The target was a bacterial WhiB family transcriptional regulator.

Target sequence: MTGEIPCVAGTADMWFSDVPADVDRARGLCMGCPLRRECLVGALERQETCGVWGGELFLGGLPVPAPKRNGRPPKDAAVLEERLHRQMTRRIDEVLQSA

Starting minibinder sequence: HPMSYEEFSKKLEEVIEKFKKALAEGDDEAMKVFRDEAVLLVKDIAEYFKDDNPILRELASNLLRDVEKNGGMSPAAFLHHLYLILAVLKANQ

The predicted pose of the binder on its target:
Amino acid sequence: MTGEIPCVAGTADMWFSDVPADVDRARGLCMGCPLRRECLVGALERQETCGVWGGELFLGGLPVPAPKRNGRPPKDAAVLEERLHRQMTRRIDEVLQSA
Amino acid sequence: HPMSYEEFSKKLEEVIEKFKKALAEGDDEAMKVFRDEAVLLVKDIAEYFKDDNPILRELASNLLRDVEKNGGMSPAAFLHHLYLILAVLKANQ
Repeated sequence: MTGEIPCVAGTADMWFSDVPADVDRARGLCMGCPLRRECLVGALERQETCGVWGGELFLGGLPVPAPKRNGRPPKDAAVLEERLHRQMTRRIDEVLQSA
Repeated sequence: HPMSYEEFSKKLEEVIEKFKKALAEGDDEAMKVFRDEAVLLVKDIAEYFKDDNPILRELASNLLRDVEKNGGMSPAAFLHHLYLILAVLKANQ
């Protein structure tokens, strides 16, 4: 079956969840999606305000590296967030360069 | 003349914009009207390209199934699905 498009093969609710585990699972599933590139490019162009599109979480019109955390940030939150942001930027750049 | 991927893309974009406007305005009756319009258009797209584009056939089949079961789809999931179909149409223009 060539149509392994995860967000429509099962429950779509996970792609629109703000629960970190759901976001991580949705991102992982999107990495194998045959439409990942087109989905991500479209979401960037439309400035999607929420949801996981092409493997990236969108908040307020922009991709973000992680969902908003509840509670007080840990001591090393800035270092982790910078790494996640670089990884996200690299993934997006790779998609856009292959366009 | 025969319909093209570009012509279907434009039609789908139009119905998406109508549905998004209805959603932003909280107009439940308009959302239902444009949801039904979008479903009919997706059926047309799937039938027209059924032999040429198996990804479109699968996306349309999944949308039609999900719309009818478990009380339907949330507006966000419905839009997401339509944008996947649009992405495939645009990639084939």

All structures and changes in binding described here were predictions, not measurements.

Round 1 tried K20R, which left predicted binding essentially unchanged. In binder helix 1, K20 had no consistent contact with the target. The arginine formed a salt bridge with target E48 but also lay near the positive charge of target R46, so attraction and repulsion may have cancelled. The starting design remained the parent sequence.

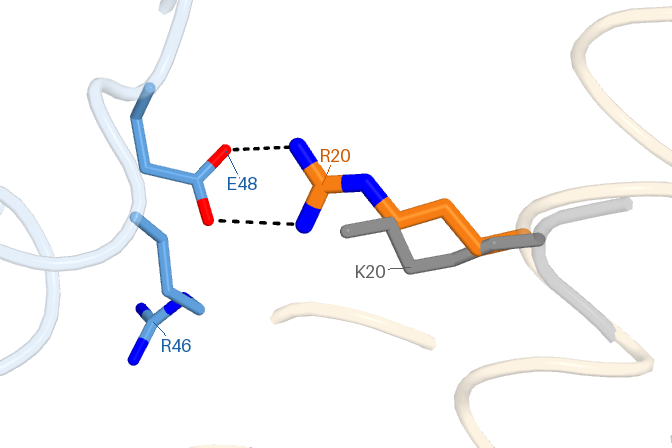
K20R beside target R46 and E48, with the old side chain in gray, the new one in orange and target residues in blue. These views use one predicted model apiece and draw its polar contacts as dashes; the description keeps to bonds found in a majority of the models.

In round 2, D66Y made no appreciable difference to expected affinity. D66, in binder helix 3, had only grazed target V8. The tyrosine lay against target A9 and G10 and hydrogen-bonded to the A9 backbone, while binder E58 picked up a contact with target T2. These added contacts brought no evident benefit, and the mutation was not kept.

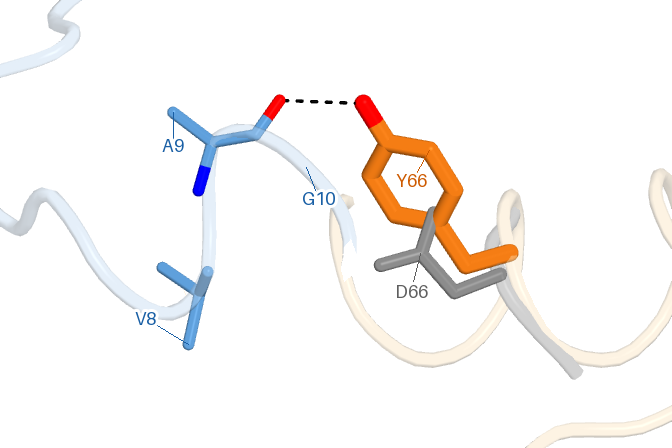
D66Y with target V8, A9 and G10.

Round 3, L59T, gave a poorer predicted binder and was dropped. The helix 3 leucine had rested against target I5 and V8, whereas the variant could not be placed reliably on the target. A shorter, more polar threonine probably covered these hydrophobic side chains less well.

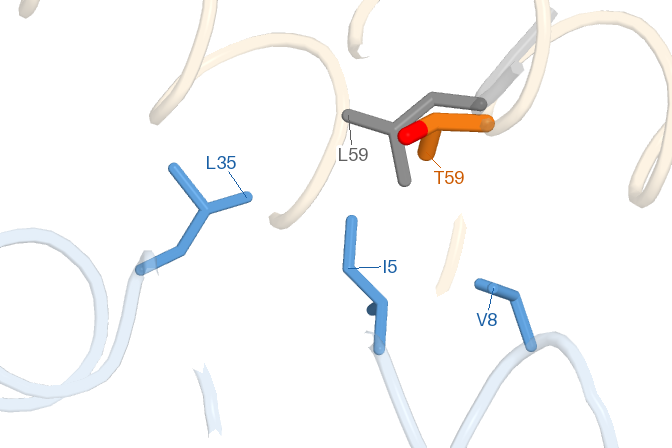
L59T with target I5, V8 and L35.

Round 4 introduced H80M, for a large predicted gain. The histidine, in binder helix 4, had contacted target C7, F16 and W53. Methionine kept those partners and also reached target W15. Its flexible, nonpolar side chain likely fitted this largely aromatic pocket better than a rigid, polar imidazole. The H80M variant became the parent sequence.

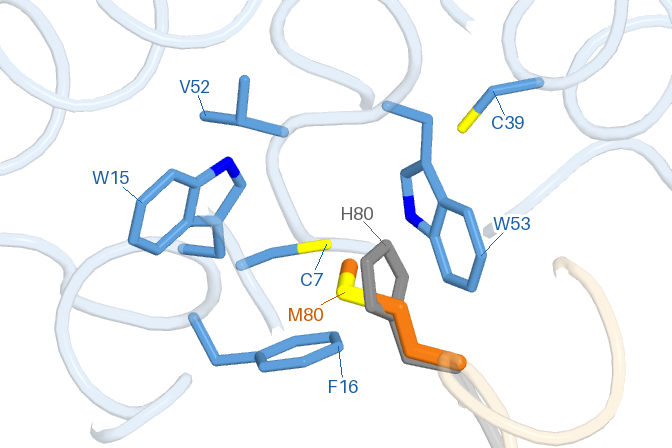
H80M among target C7, W15, F16, C39, V52 and W53.

I55L, in round 5, was predicted to be neutral and was not adopted. The helix 3 isoleucine had touched target L35, and leucine touched both L35 and I5. The two similarly sized aliphatic residues seemed interchangeable here.

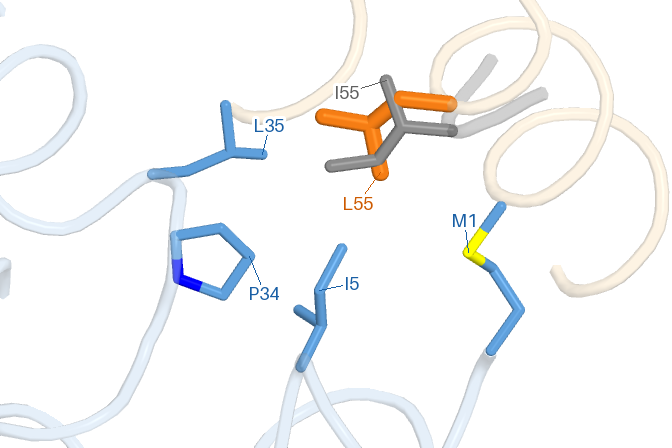
I55L with target M1, I5, P34 and L35.

Round 6 combined L59I/L84W, which was expected to reduce affinity sharply. In the parent sequence, binder L59 met target I5, and L84 in helix 4 sat against target L35 and C39. The variant had no dependable binding mode and was discarded. The bulky tryptophan may have crowded the interface, although this round could not separate the two mutations.

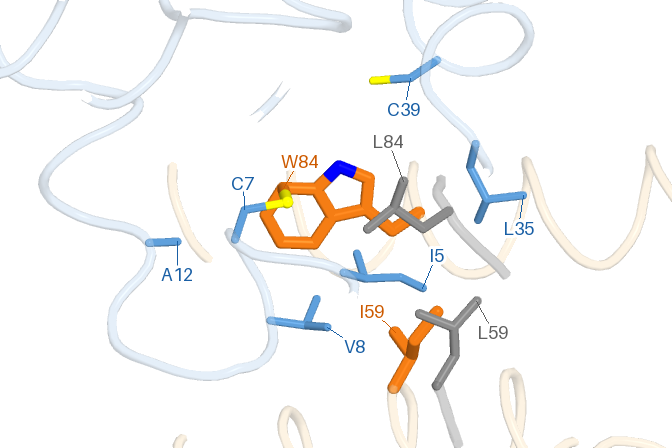
L59I/L84W with target I5, C7, V8, A12, L35 and C39.

Round 7 paired A77G/Y83V in helix 4 and produced a large predicted loss. Binder A77 had brushed target A12 and F16, and Y83 had leaned on target R46 and W53. No convincing complex emerged for the variant. Glycine could have destabilized the helix, and valine lacked the broad face of an aromatic ring, so either might have contributed. Neither was kept.

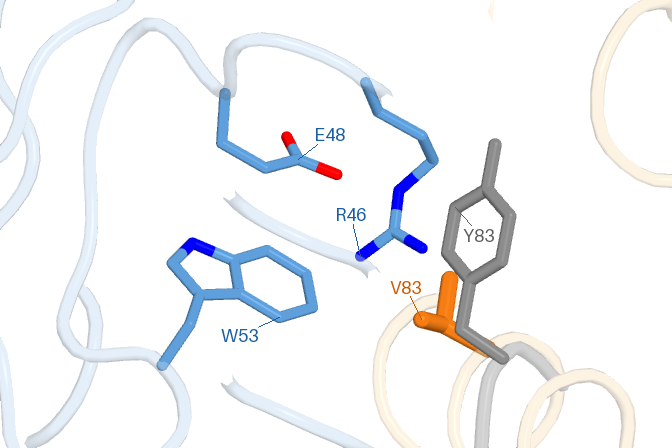
Y83V with target R46, E48 and W53.

With L59R, round 8 yielded a much poorer predicted binder, and the parent sequence stood. Leucine had contacted target I5, while the arginine variant's placement was uncertain. A long, charged side chain was presumably hard to accommodate on this nonpolar patch.

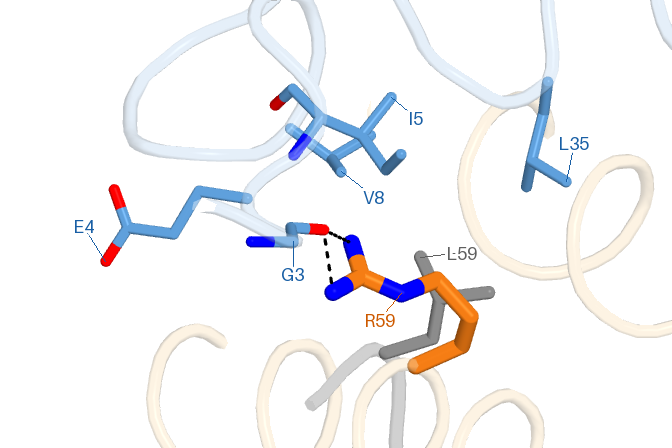
L59R with target G3, E4, I5, V8 and L35.

Round 9 tested Y83F, and predicted binding held level. Phenylalanine preserved the contacts with target R46 and W53, and binder L84 gained one with target V8. The tyrosine hydroxyl thus appeared dispensable, but removing it offered no advantage and Y83 stayed.

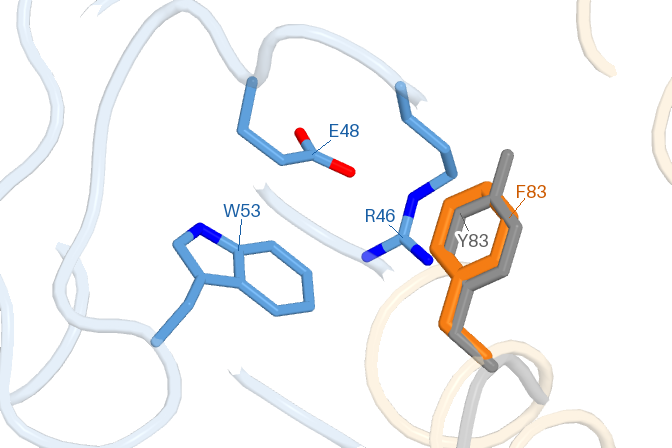
Y83F with target R46, E48 and W53.

In round 10, L84F caused a large predicted loss and was rejected. Leucine had fitted against target L35 and C39, but with phenylalanine the binder found no well-defined position. This suggested too little room for an aromatic ring, which would also fit round 6.

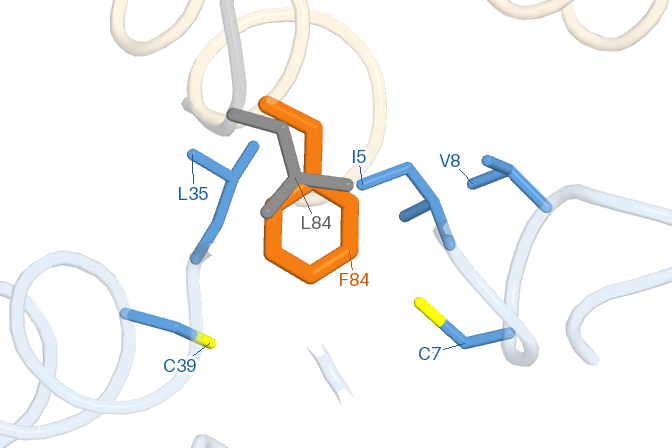
L84F with target I5, C7, V8, L35 and C39.

A76W, in round 11, was expected to reduce affinity and was set aside. Both alanine and tryptophan at this helix 4 position contacted target F16, so the contacts did not explain the loss.

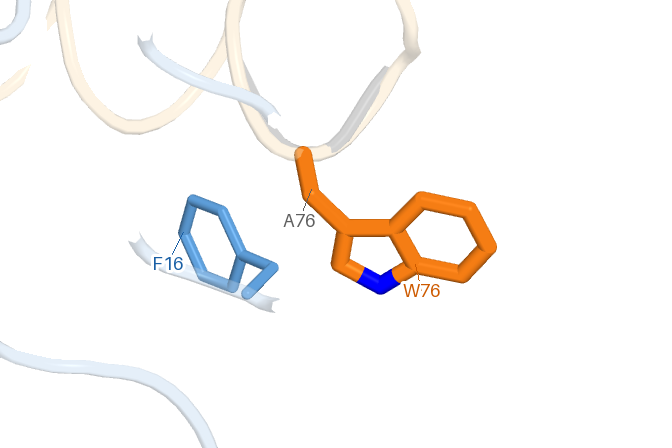
A76W beside target F16.

Round 12 made A87R, a far poorer predicted binder. The helix 4 alanine had lain against target E38. Although arginine might in principle pair with that glutamate, the variant could not be docked with confidence, perhaps because the surfaces approached too closely for a long side chain. A87 was retained.

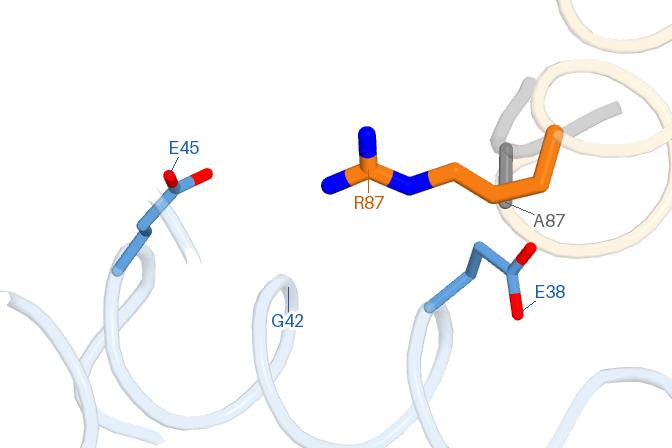
A87R with target E38, G42 and E45.

Y83H followed in round 13, with no clear change in predicted affinity. Like tyrosine, histidine lay against target R46 and W53, and it added a hydrogen bond to R46. Together with Y83F, this suggested that a flat ring mattered more than its polar groups. The parent sequence was unchanged.

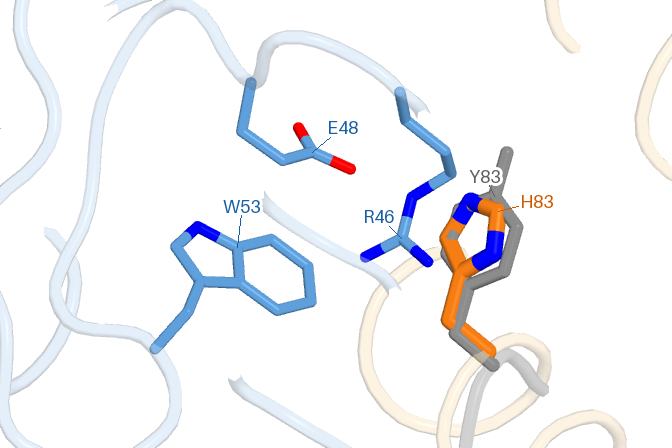
Y83H with target R46, E48 and W53.

Round 14 tried A87K, and the predicted loss was large. Where alanine had sat against target E38, lysine gave no trustworthy arrangement and was not kept. As with arginine, the cost of extra length seemed to outweigh any charge attraction.

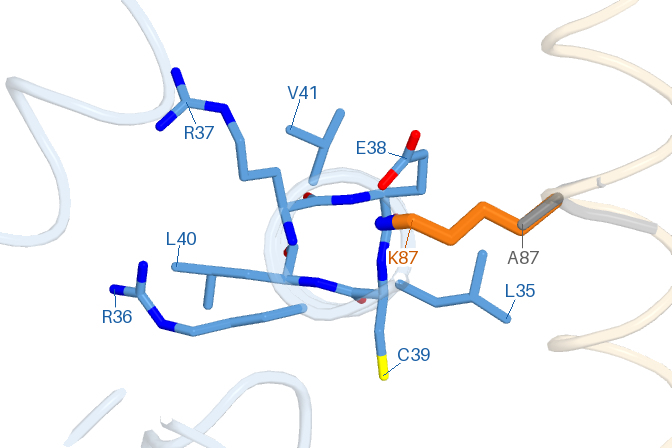
A87K, laid onto the pose of the parent sequence, with target L35 through V41.

In round 15, H81L/L84F was expected to reduce affinity greatly and was discarded. Binder H81, in helix 4, had contacted target V8, and L84 had contacted target L35 and C39, but the variant's interface was poorly defined. Since L84F alone had already caused a large predicted loss, little could be concluded about H81L.

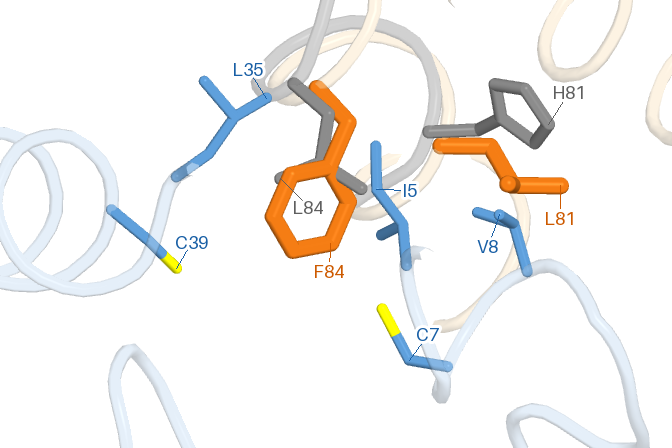
H81L/L84F with target I5, C7, V8, L35 and C39.

Round 16 combined L59I/A76D and gave a better predicted binder. Whereas L59 had rested on target I5, isoleucine only skimmed target I5, V8 and L35. D76 kept the alanine's contact with target F16. Elsewhere, binder E58 gained contacts with target I5 and V8 and a hydrogen bond to the I5 backbone, while binder L84 lost its contacts with target L35 and C39. The binder may have shifted toward the target's N-terminal segment, but neither mutation could be credited alone. The result also pointed to L84W as the likelier problem in round 6. Both mutations joined H80M in the parent sequence.

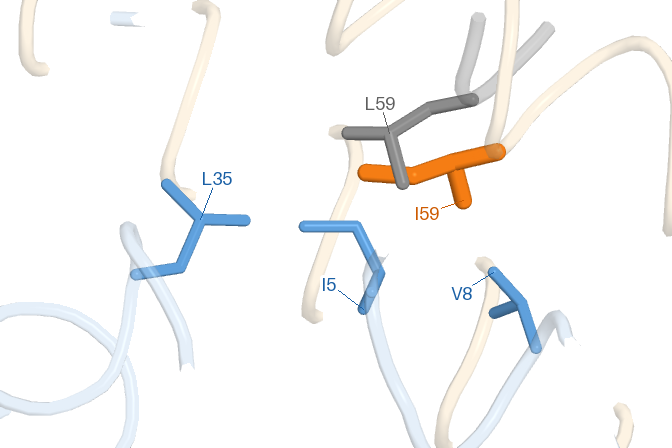
L59I with target I5, V8 and L35.

Round 17 applied K20R to this new parent sequence, and expected affinity stayed about the same. Neither lysine nor arginine engaged the target consistently, and the salt bridge of round 1 did not recur. K20 remained.

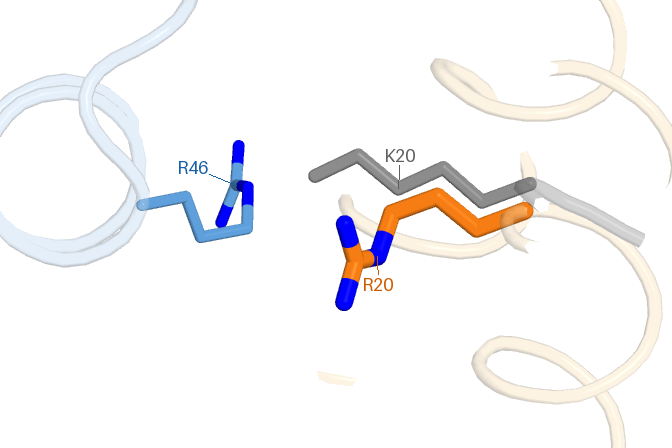
K20R with target R46.

M80A, in round 18, brought a large predicted loss and was not carried forward. Methionine had contacted target C7, A12, F16 and W53. Alanine reached only F16 and W53, and binder E58 lost touch with target V8. The short side chain probably left much of the pocket unfilled.

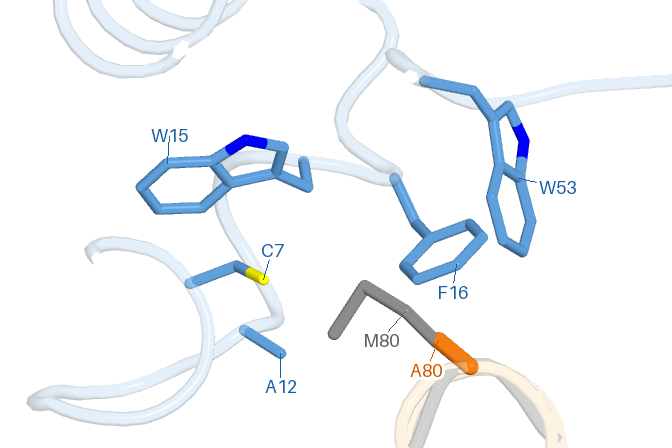
M80A among target C7, A12, W15, F16 and W53.

Round 19 tested H81F, which was expected to enhance affinity. Both rings lay against target V8, while binder E58 gave up its own contact with that valine. With no new partner gained, the likely explanation was that a nonpolar phenyl ring suited the valine better than imidazole did. H81F was kept.

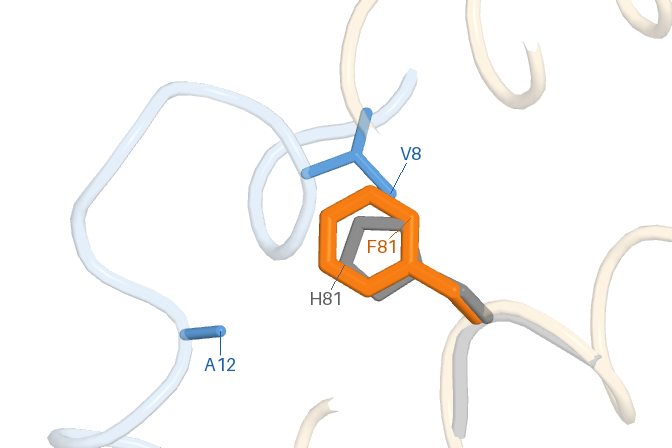
H81F with target V8 and A12.

The best design overall carried L59I/A76D/H80M/H81F. It was a far better predicted binder than the starting design, with a confidently modelled interface.

Final sequence: HPMSYEEFSKKLEEVIEKFKKALAEGDDEAMKVFRDEAVLLVKDIAEYFKDDNPILREIASNLLRDVEKNGGMSPDAFLMFLYLILAVLKANQ

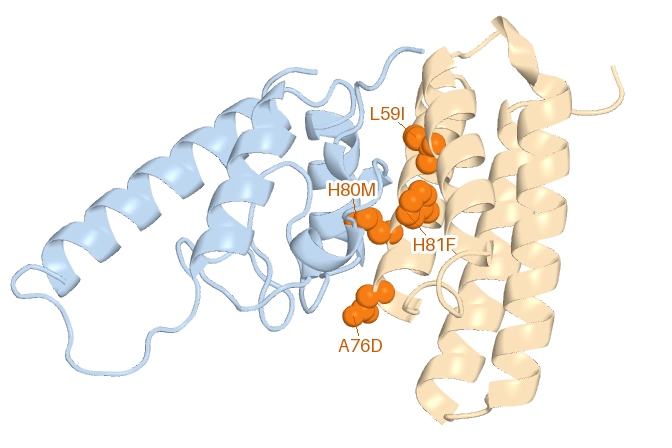
The whole final complex, with the target in pale blue, the binder in pale orange and the side chains of L59I/A76D/H80M/H81F as orange spheres.

The predictions favored a mostly hydrophobic face on binder helices 3 and 4. Its clearest anchor was a long, flexible, nonpolar side chain at position 80, where methionine ended up among target C7, A12, W15, F16 and W53. Beside it, they favored phenylalanine at 81 against target V8, and accepted tyrosine, phenylalanine or histidine at 83 against target R46 and W53. Aliphatic residues at binder positions 55, 59 and 88 covered the patch formed by target I5, P34 and L35.

Polar binder residues completed the modelled interface. E58 hydrogen-bonded to target T2 and the backbone of target E4 and I5, N62 to the backbone of target V8, and S74 to target D13, though none of these binder positions was varied. Aspartate at 76, against target F16, was favored in combination with I59.

The predictions argued against threonine or arginine at binder position 59, tryptophan at 76, alanine at 80 and the A77G/Y83V pair. They also favored keeping leucine over an aromatic residue at 84 and alanine over a long basic residue at 87, even though neither position was among the final design's main contacts. Extra peripheral contacts from positions 20 and 66 offered no predicted gain.